Minibinder edits against a cyanobacterial DUF4258 protein

The target was a DUF4258 domain-containing protein from Cyanophyceae, and the sequence used may represent just one domain of it.

Target sequence: MNSAEKSALIVELAQLGIKHTPEKIVKIAKQADGKIVFLEEGNSDSGLQHILKEHSLEFADQGIKQNQIPDVIITALTEGKMIGYQGRKKTRIIYEVNFNGKTHYIALTVSDNGYIVGANPRTYP

The site spanned a helical stretch, nearby strands and several loops, and it presented acidic, basic and uncharged side chains. The binder was a helical miniprotein of 84 residues.

Starting binder sequence: QTLEEILEEEKEIEEDLDDLFANPDEFDEEDGYDLIKIVEKKLNKKLTLKQKIELLQEVLKAKNSGYDPQANMRKAVKRFVARQ

Modelled complex:
Amino acid sequence: MNSAEKSALIVELAQLGIKHTPEKIVKIAKQADGKIVFLEEGNSDSGLQHILKEHSLEFADQGIKQNQIPDVIITALTEGKMIGYQGRKKTRIIYEVNFNGKTHYIALTVSDNGYIVGANPRTYP
Amino acid sequence: QTLEEILEEEKEIEEDLDDLFANPDEFDEEDGYDLIKIVEKKLNKKLTLKQKIELLQEVLKAKNSGYDPQANMRKAVKRFVARQ
């Protein structure tokens, strides 16, 4: 995604009235159904820093380097196949995705407004 | 219970909190019940009625405060747990 495409999606977030911090957006993309999903830098309790704190070692065990975690998250949400749910609320969706030539299973919680809340890799579907 | 099982259980708790706080404006009575169960599991003890009310009040206050409601709700749980 180039800078102009990223900027256009951030403008669209603002036009939709979706709460965000534009200068802190690490990745932003539009899903096939038109929903904008976005990953902010965050802190230890939300966003990318929270995901890294909780799961970076698990991603590394599967060959996904820390600097690739934003890419695998966005790839799962835009190109992945929804194969199931993790947890009671069915808000954490399991995606099957090809990344770096390997099949991965990534469970993702995305808020209704598109904020990427959490992500964890799985060793099985 | 092995160390691996303990670490996996702790990761599941954090993921459950992500899910409970994903849509703060939709946090409902059933979510409150689930939150109580998660906190009781983390503390390995039952909460009194007073403690349940305190937990829910702090989390609901946090969802309406500041810039990052998901983070604020998680912080409220952390503060409550630390006081027990």

The binder faced the site mainly with helices 1, 2 and 4 and the loops beside them. On the target, helix 1 lay along H50, E54, H55, E58 and R92, helix 2 met R88 and K89, and helix 4 sat against D45. Every structure here, and every gain, loss or lack of change, was a computational estimate rather than a measurement. A script chose the edits, and each mutant was built from and compared with the current lead, meaning the best design up to that point. Edits always refer to binder residues.

Mutant 1. A22S with N23D scored far below the starting design. Binder A22, on helix 1, had only grazed target T109, S111 and V117, while N23 in the following loop had rested against target D112 and hydrogen-bonded to its backbone. The mutant could not be placed on the target with confidence, so its contacts were unknown. An aspartate beside D112 may have been repelled, especially with binder E26 already nearby, but the two edits were not tested separately. Both were dropped.

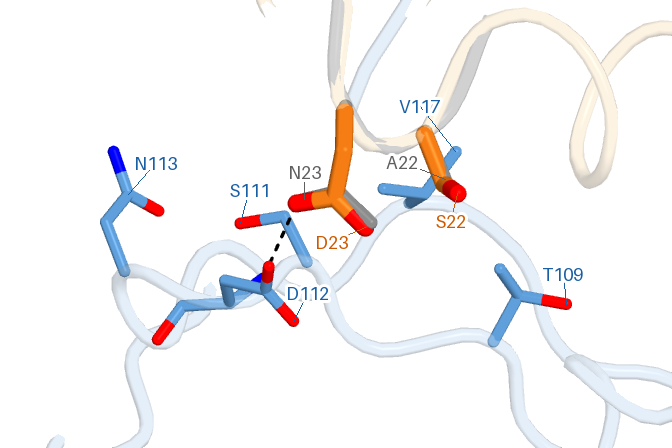
The A22S and N23D edits near target T109, S111, D112, N113 and V117, with old side chains in gray, new ones in orange and target residues in blue. Only one of the repeated predictions is pictured each time, with dashes for its possible hydrogen bonds; the text goes by what most predictions agree on, which may be fewer bonds.

Mutant 2. D34H was predicted to be harmless, with no real gain either. On binder helix 2, D34 had lain against target R88 and formed a salt bridge with it. The histidine made no lasting contact, and binder D31 also lost its bridge to R88. These charge pairs apparently contributed little, as is common where water competes for them. The starting design remained the current lead.

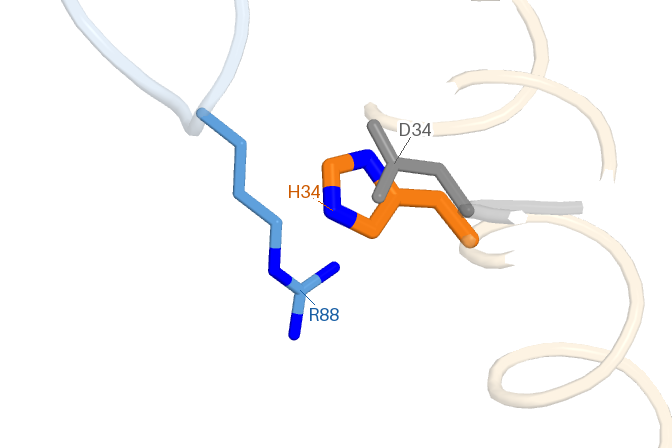
Binder edit D34H beside target R88.

Mutant 3. Y67F scored level with the current lead. This binder loop tyrosine had lain across target K19, H20 and T21, with a hydrogen bond to the T21 backbone. Phenylalanine lost the T21 contacts but stayed against K19 and H20, and its backbone hydrogen-bonded to K19. The ring seemed able to serve here without its hydroxyl. The edit was not carried forward.

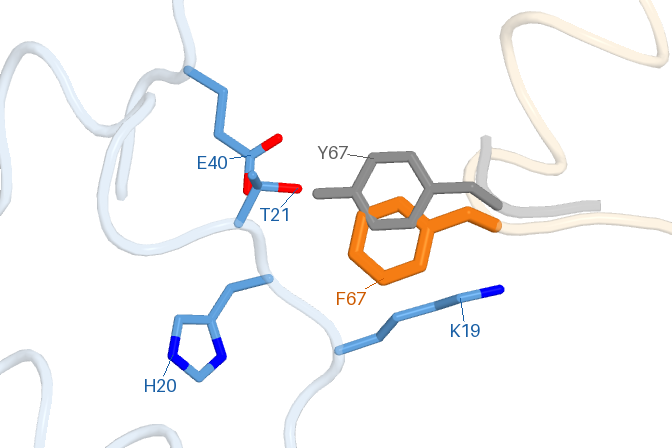
Binder edit Y67F with target K19, H20, T21 and E40.

Mutant 4. K11N was predicted to be tolerated, leaving the design about where it stood. Binder K11 on helix 1 had touched target E58 and formed a salt bridge with it. The shorter, neutral asparagine hydrogen-bonded to E58 instead and leaned on target H55. One polar contact had evidently stood in for another, suggesting that the positive charge was dispensable. K11 was retained.

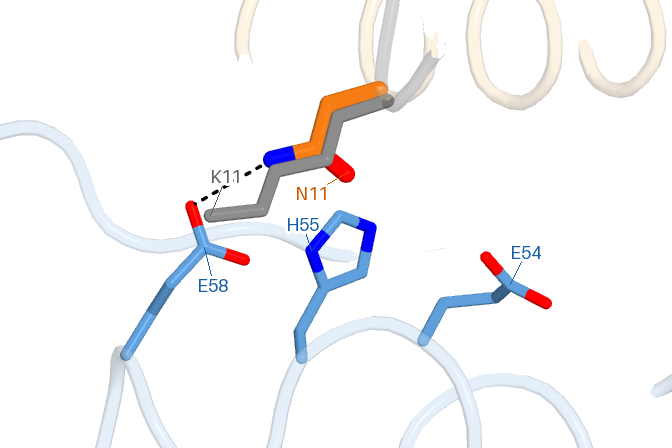
Binder edit K11N facing target E54, H55 and E58.

Mutant 5. D68N was predicted to boost binding. In the binder loop before helix 4, D68 had hydrogen-bonded to target S46. Asparagine preserved that bond and added one to target Y115. Elsewhere, binder Q70 settled against Y115 and the A22 backbone bonded to target S111, while D31 lost its salt bridge to R88. An amide is about the size of the acid it replaced but can donate hydrogen bonds as well as accept them, and shedding a negative charge near target D45 may also have helped. This mutant became the current lead.

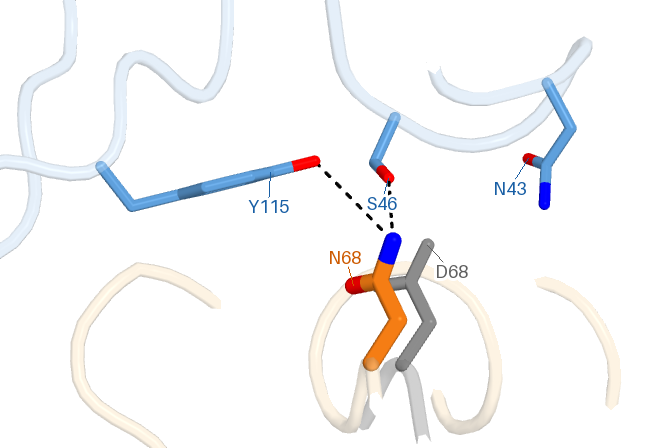
Binder edit D68N among target N43, S46 and Y115.

Mutant 6. D19Y scored below the current lead. Binder D19 on helix 1 had sat against target R92, forming a salt bridge with it and a hydrogen bond with T109. Tyrosine gave up these contacts and rested on target T91. Binder E12 gained bonds to R88 and A22 touched S111, but K11 and E14 drew away from target E58 and E54. A bulky neutral ring probably could not replace a small acid suited to both the arginine and the threonine hydroxyl, and it seemed to disturb the seating of the helix. The edit was discarded.

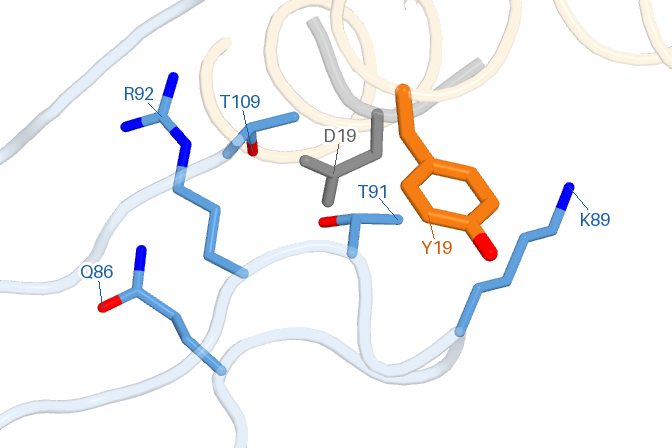
Binder edit D19Y with target Q86, K89, T91, R92 and T109.

Mutant 7. Together, D34V and G66Q were predicted to diminish binding. Valine on helix 2 only brushed target R88, where the aspartate had made a salt bridge. In the binder loop, G66 had been in faint contact with target K19, and glutamine made a backbone hydrogen bond to it. Binder Y67 lost its contacts with target K19 and the H20 backbone, and D19 no longer lay against R92. Since D34H had lost the R88 bridge harmlessly, that loss alone was an unlikely explanation. Replacing a flexible glycine may have strained the loop, or valine may have suited the helix poorly. Neither edit was kept.

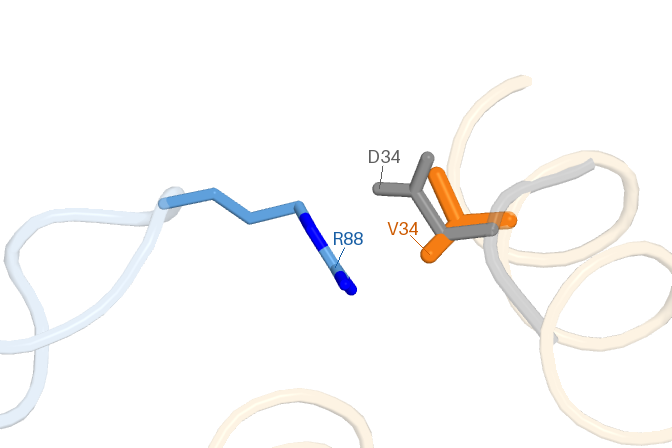
The D34V edit of this mutant beside target R88.

Mutant 8. E15I was predicted to be advantageous. Binder E15 on helix 1 had been lodged against target H55 and R92, with hydrogen bonds to H55 and Q86. Isoleucine retained only the contact with R92, and binder D19 stopped resting against that arginine. The lost contacts did not themselves explain the gain. Possibly the glutamate's bonds had not repaid the cost of stripping water from its charge, whereas isoleucine could cover the hydrocarbon part of R92 without that penalty. The current lead now carried D68N and E15I.

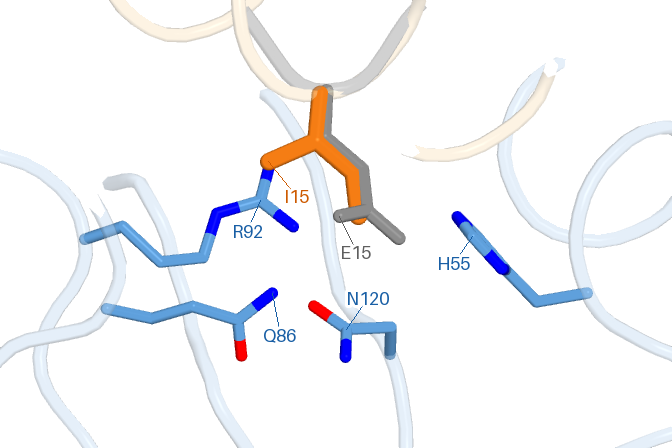
Binder edit E15I among target H55, Q86, R92 and N120.

Mutant 9. R74F scored about the same as the current lead. From binder helix 4, R74 had lain against target D45 and H50, hydrogen-bonding to the D45 backbone and to H50. Phenylalanine touched both residues without those bonds. Binder E14 gained hydrogen bonds to H50 and H55, while N68 lost its bond to S46. A large side chain covering this patch may have been enough, although the new E14 contacts could also have compensated. R74 stayed.

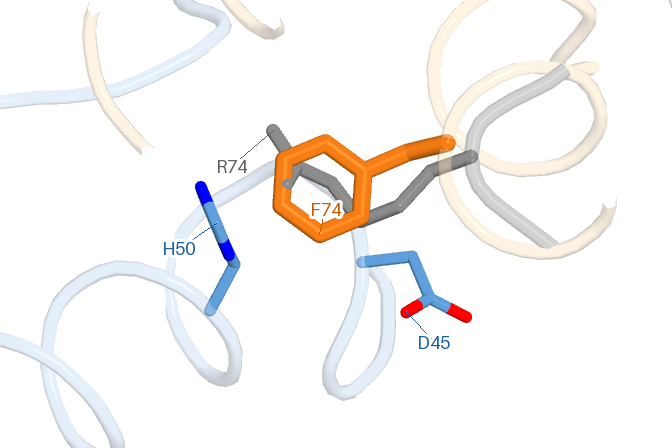
Binder edit R74F against target D45 and H50.

Mutant 10. E14G was predicted to have no appreciable effect. Binder E14 on helix 1 had touched target E54, putting like charges close together, and glycine made no persistent contact. Binder D18 gained contact with target H50, N68 bonded to Y115 and K78 to S44, while R74 lost its bond to the D45 backbone. Any relief from repulsion may have been offset by lost contact and by glycine's poor helix propensity. The current lead was unchanged.

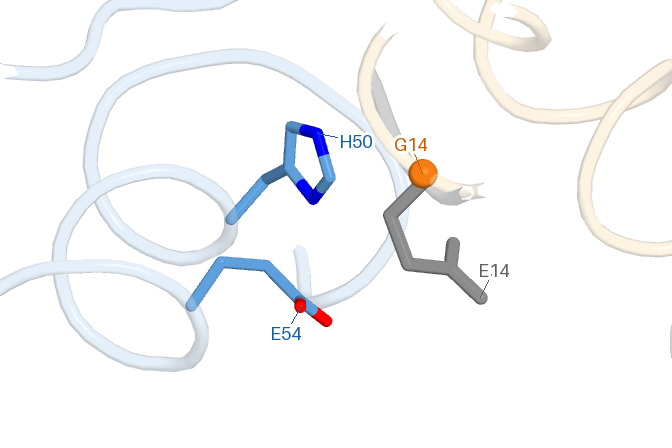
Binder edit E14G near target H50 and E54.

Mutant 11. D19R was predicted to be severely damaging. In the current lead, binder D19 had hydrogen-bonded to target T109. Arginine instead lay against target K89 and T91, bringing its positive charge close to both R88 and K89. Binder D31 lost its salt bridge to K89, K11 its contact with E58 and A22 its bond to S111, and new contacts from E14 to H55 and from I15 to Q86 did not compensate. Repulsion from this basic patch, added to bulk, would account for a larger penalty than the neutral tyrosine had incurred. The edit was rejected.

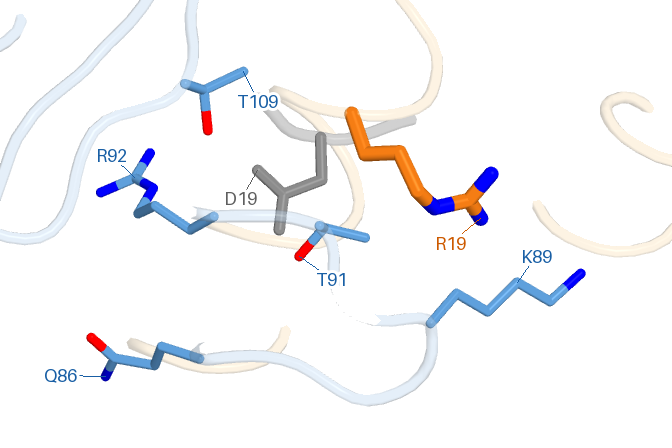
Binder edit D19R with target Q86, K89, T91, R92 and T109.

Mutant 12. The pair I15V and R74Q scored below the current lead. Valine on helix 1, a carbon shorter than isoleucine, lost the contact with target R92 and found no stable replacement. Glutamine on helix 4 still touched target D45 but lost the bond to its backbone and all contact with H50. Both edits reduced side-chain size and left part of the target uncovered, so either or both could have been responsible. I15 and R74 were retained.

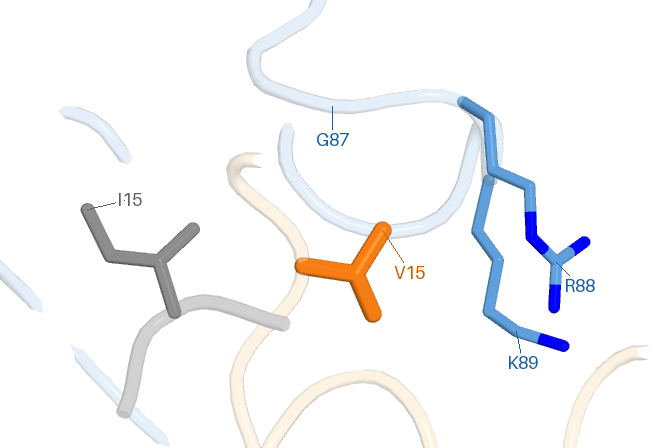
The I15V edit near target G87, R88 and K89, with the old binder laid onto the new pose.

Mutant 13. Combining E14Y and A22L was predicted to diminish binding sharply. On helix 1, E14 had sat against target E54, and the A22 backbone had hydrogen-bonded to target S111. No reliable binding arrangement emerged for the mutant, leaving no new contacts to explain the result. Leucine may have been too large where the helix approached the target so closely, but an effect of the tyrosine could not be excluded. Both edits were abandoned.

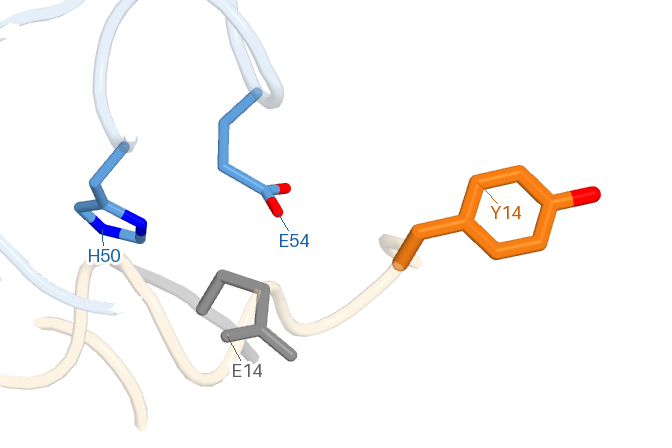
The E14Y edit near target H50 and E54, with the mutant laid onto the earlier design's pose.

Mutant 14. D34E was predicted to be harmless but no more helpful than the original residue. The longer acid on helix 2 preserved the salt bridge to target R88, and binder N68 picked up a hydrogen bond to Y115. A flexible arginine could presumably accommodate either length, consistent with the tolerance seen for histidine. D34 remained in the current lead.

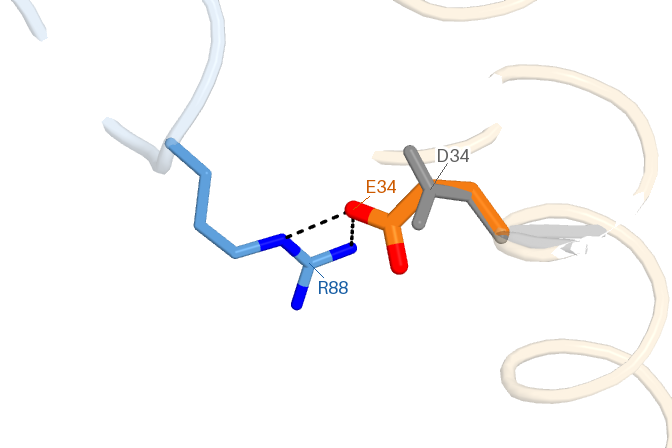
Binder edit D34E beside target R88.

Mutant 15. N23L with Q70I scored far below the current lead. Binder N23 had hydrogen-bonded to target S111 and the D112 backbone, whereas leucine merely rested against T91 and D112. On helix 4, Q70 had touched target Y115, and isoleucine contacted V117 instead. Binder A71 also lost contact with D45, and R74 no longer lay against H50. The loss of the asparagine's bonds was one plausible cause, and a β-branched residue unsettling helix 4 was another. Neither edit was adopted.

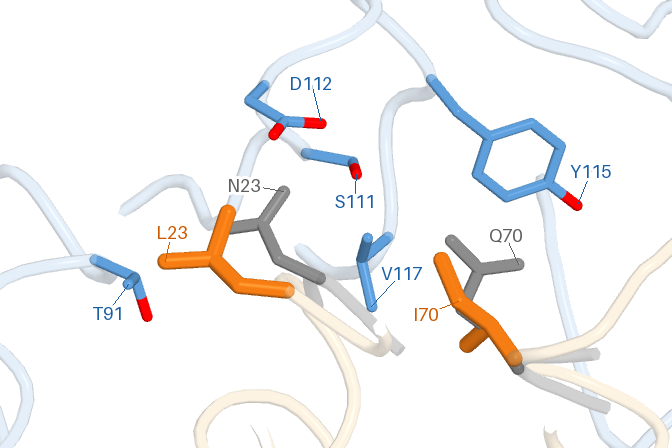
Binder edits N23L and Q70I with target T91, S111, D112, Y115 and V117.

Mutant 16. T48S with Q70Y was predicted to be helpful. Neither threonine nor serine at binder loop position 48 made a consistent target contact. On helix 4, Q70 had reached only target Y115, whereas tyrosine spread across S111, Y115 and V117. Binder D19 came to rest against R92 again and K75 against D45, although the A22 backbone bond to S111 was lost. A broad ring covering this partly nonpolar patch was the likelier source of the gain, but no mutant separated it from T48S. Both edits entered the current lead.

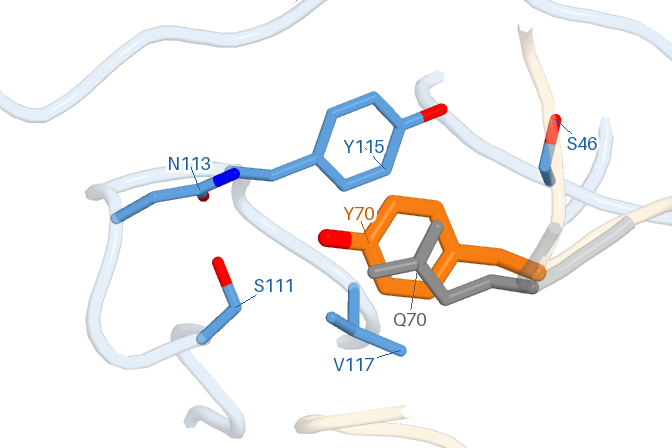
The Q70Y edit of this mutant among target S46, S111, N113, Y115 and V117.

Mutant 17. D19K was predicted to be very harmful. Binder D19 had lain against target R92, with a salt bridge to it and a hydrogen bond to T109. The lysine mutant had no trustworthy placement on the target, so its contacts could not be assessed. As with arginine, a long, positive side chain probably conflicted with the basic residues around this position. The current lead kept D19.

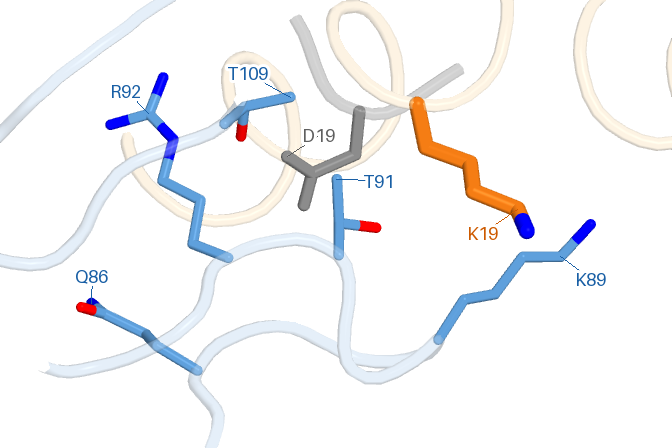
Binder edit D19K with target Q86, K89, T91, R92 and T109.

The best design overall was mutant 16, which carried E15I, T48S, D68N and Q70Y. It scored far above the starting design, and its interface was predicted with confidence.

Final binder sequence: QTLEEILEEEKEIEIDLDDLFANPDEFDEEDGYDLIKIVEKKLNKKLSLKQKIELLQEVLKAKNSGYNPYANMRKAVKRFVARQ

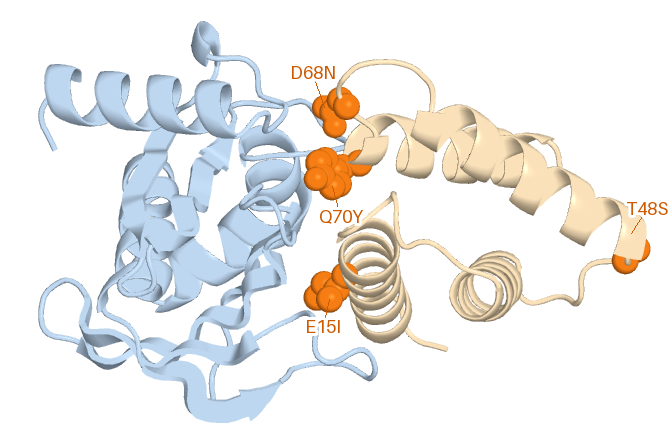
The whole final complex, with the target in pale blue, the binder in pale orange and the side chains that differ from the start as orange spheres.

For this target, the predictions favored an interface carried by binder helices 1 and 4 and their adjoining loops. On helix 1, they favored a small acid at position 19, facing target R92 and T109, and isoleucine over glutamate at position 15, against H55 and R92. Binder D18 also paired with R92 and H50 but was never varied. Near helix 4, they favored a neutral amide at position 68, bonded to target S46, and probably tyrosine at position 70, over S111, Y115 and V117. A large residue at position 74, arginine or phenylalanine, served to cover target D45 and H50.

There was more latitude elsewhere on the binder. Position 11 accepted asparagine, 14 glycine, 34 histidine or glutamate, and 67 phenylalanine, all without predicted gain.

The predictions argued most clearly against a bulky or, worse, positive residue at binder position 19. They also favored leaving binder A22, N23 and G66 alone and not shrinking positions 15 and 74 together, although that evidence came only from paired edits.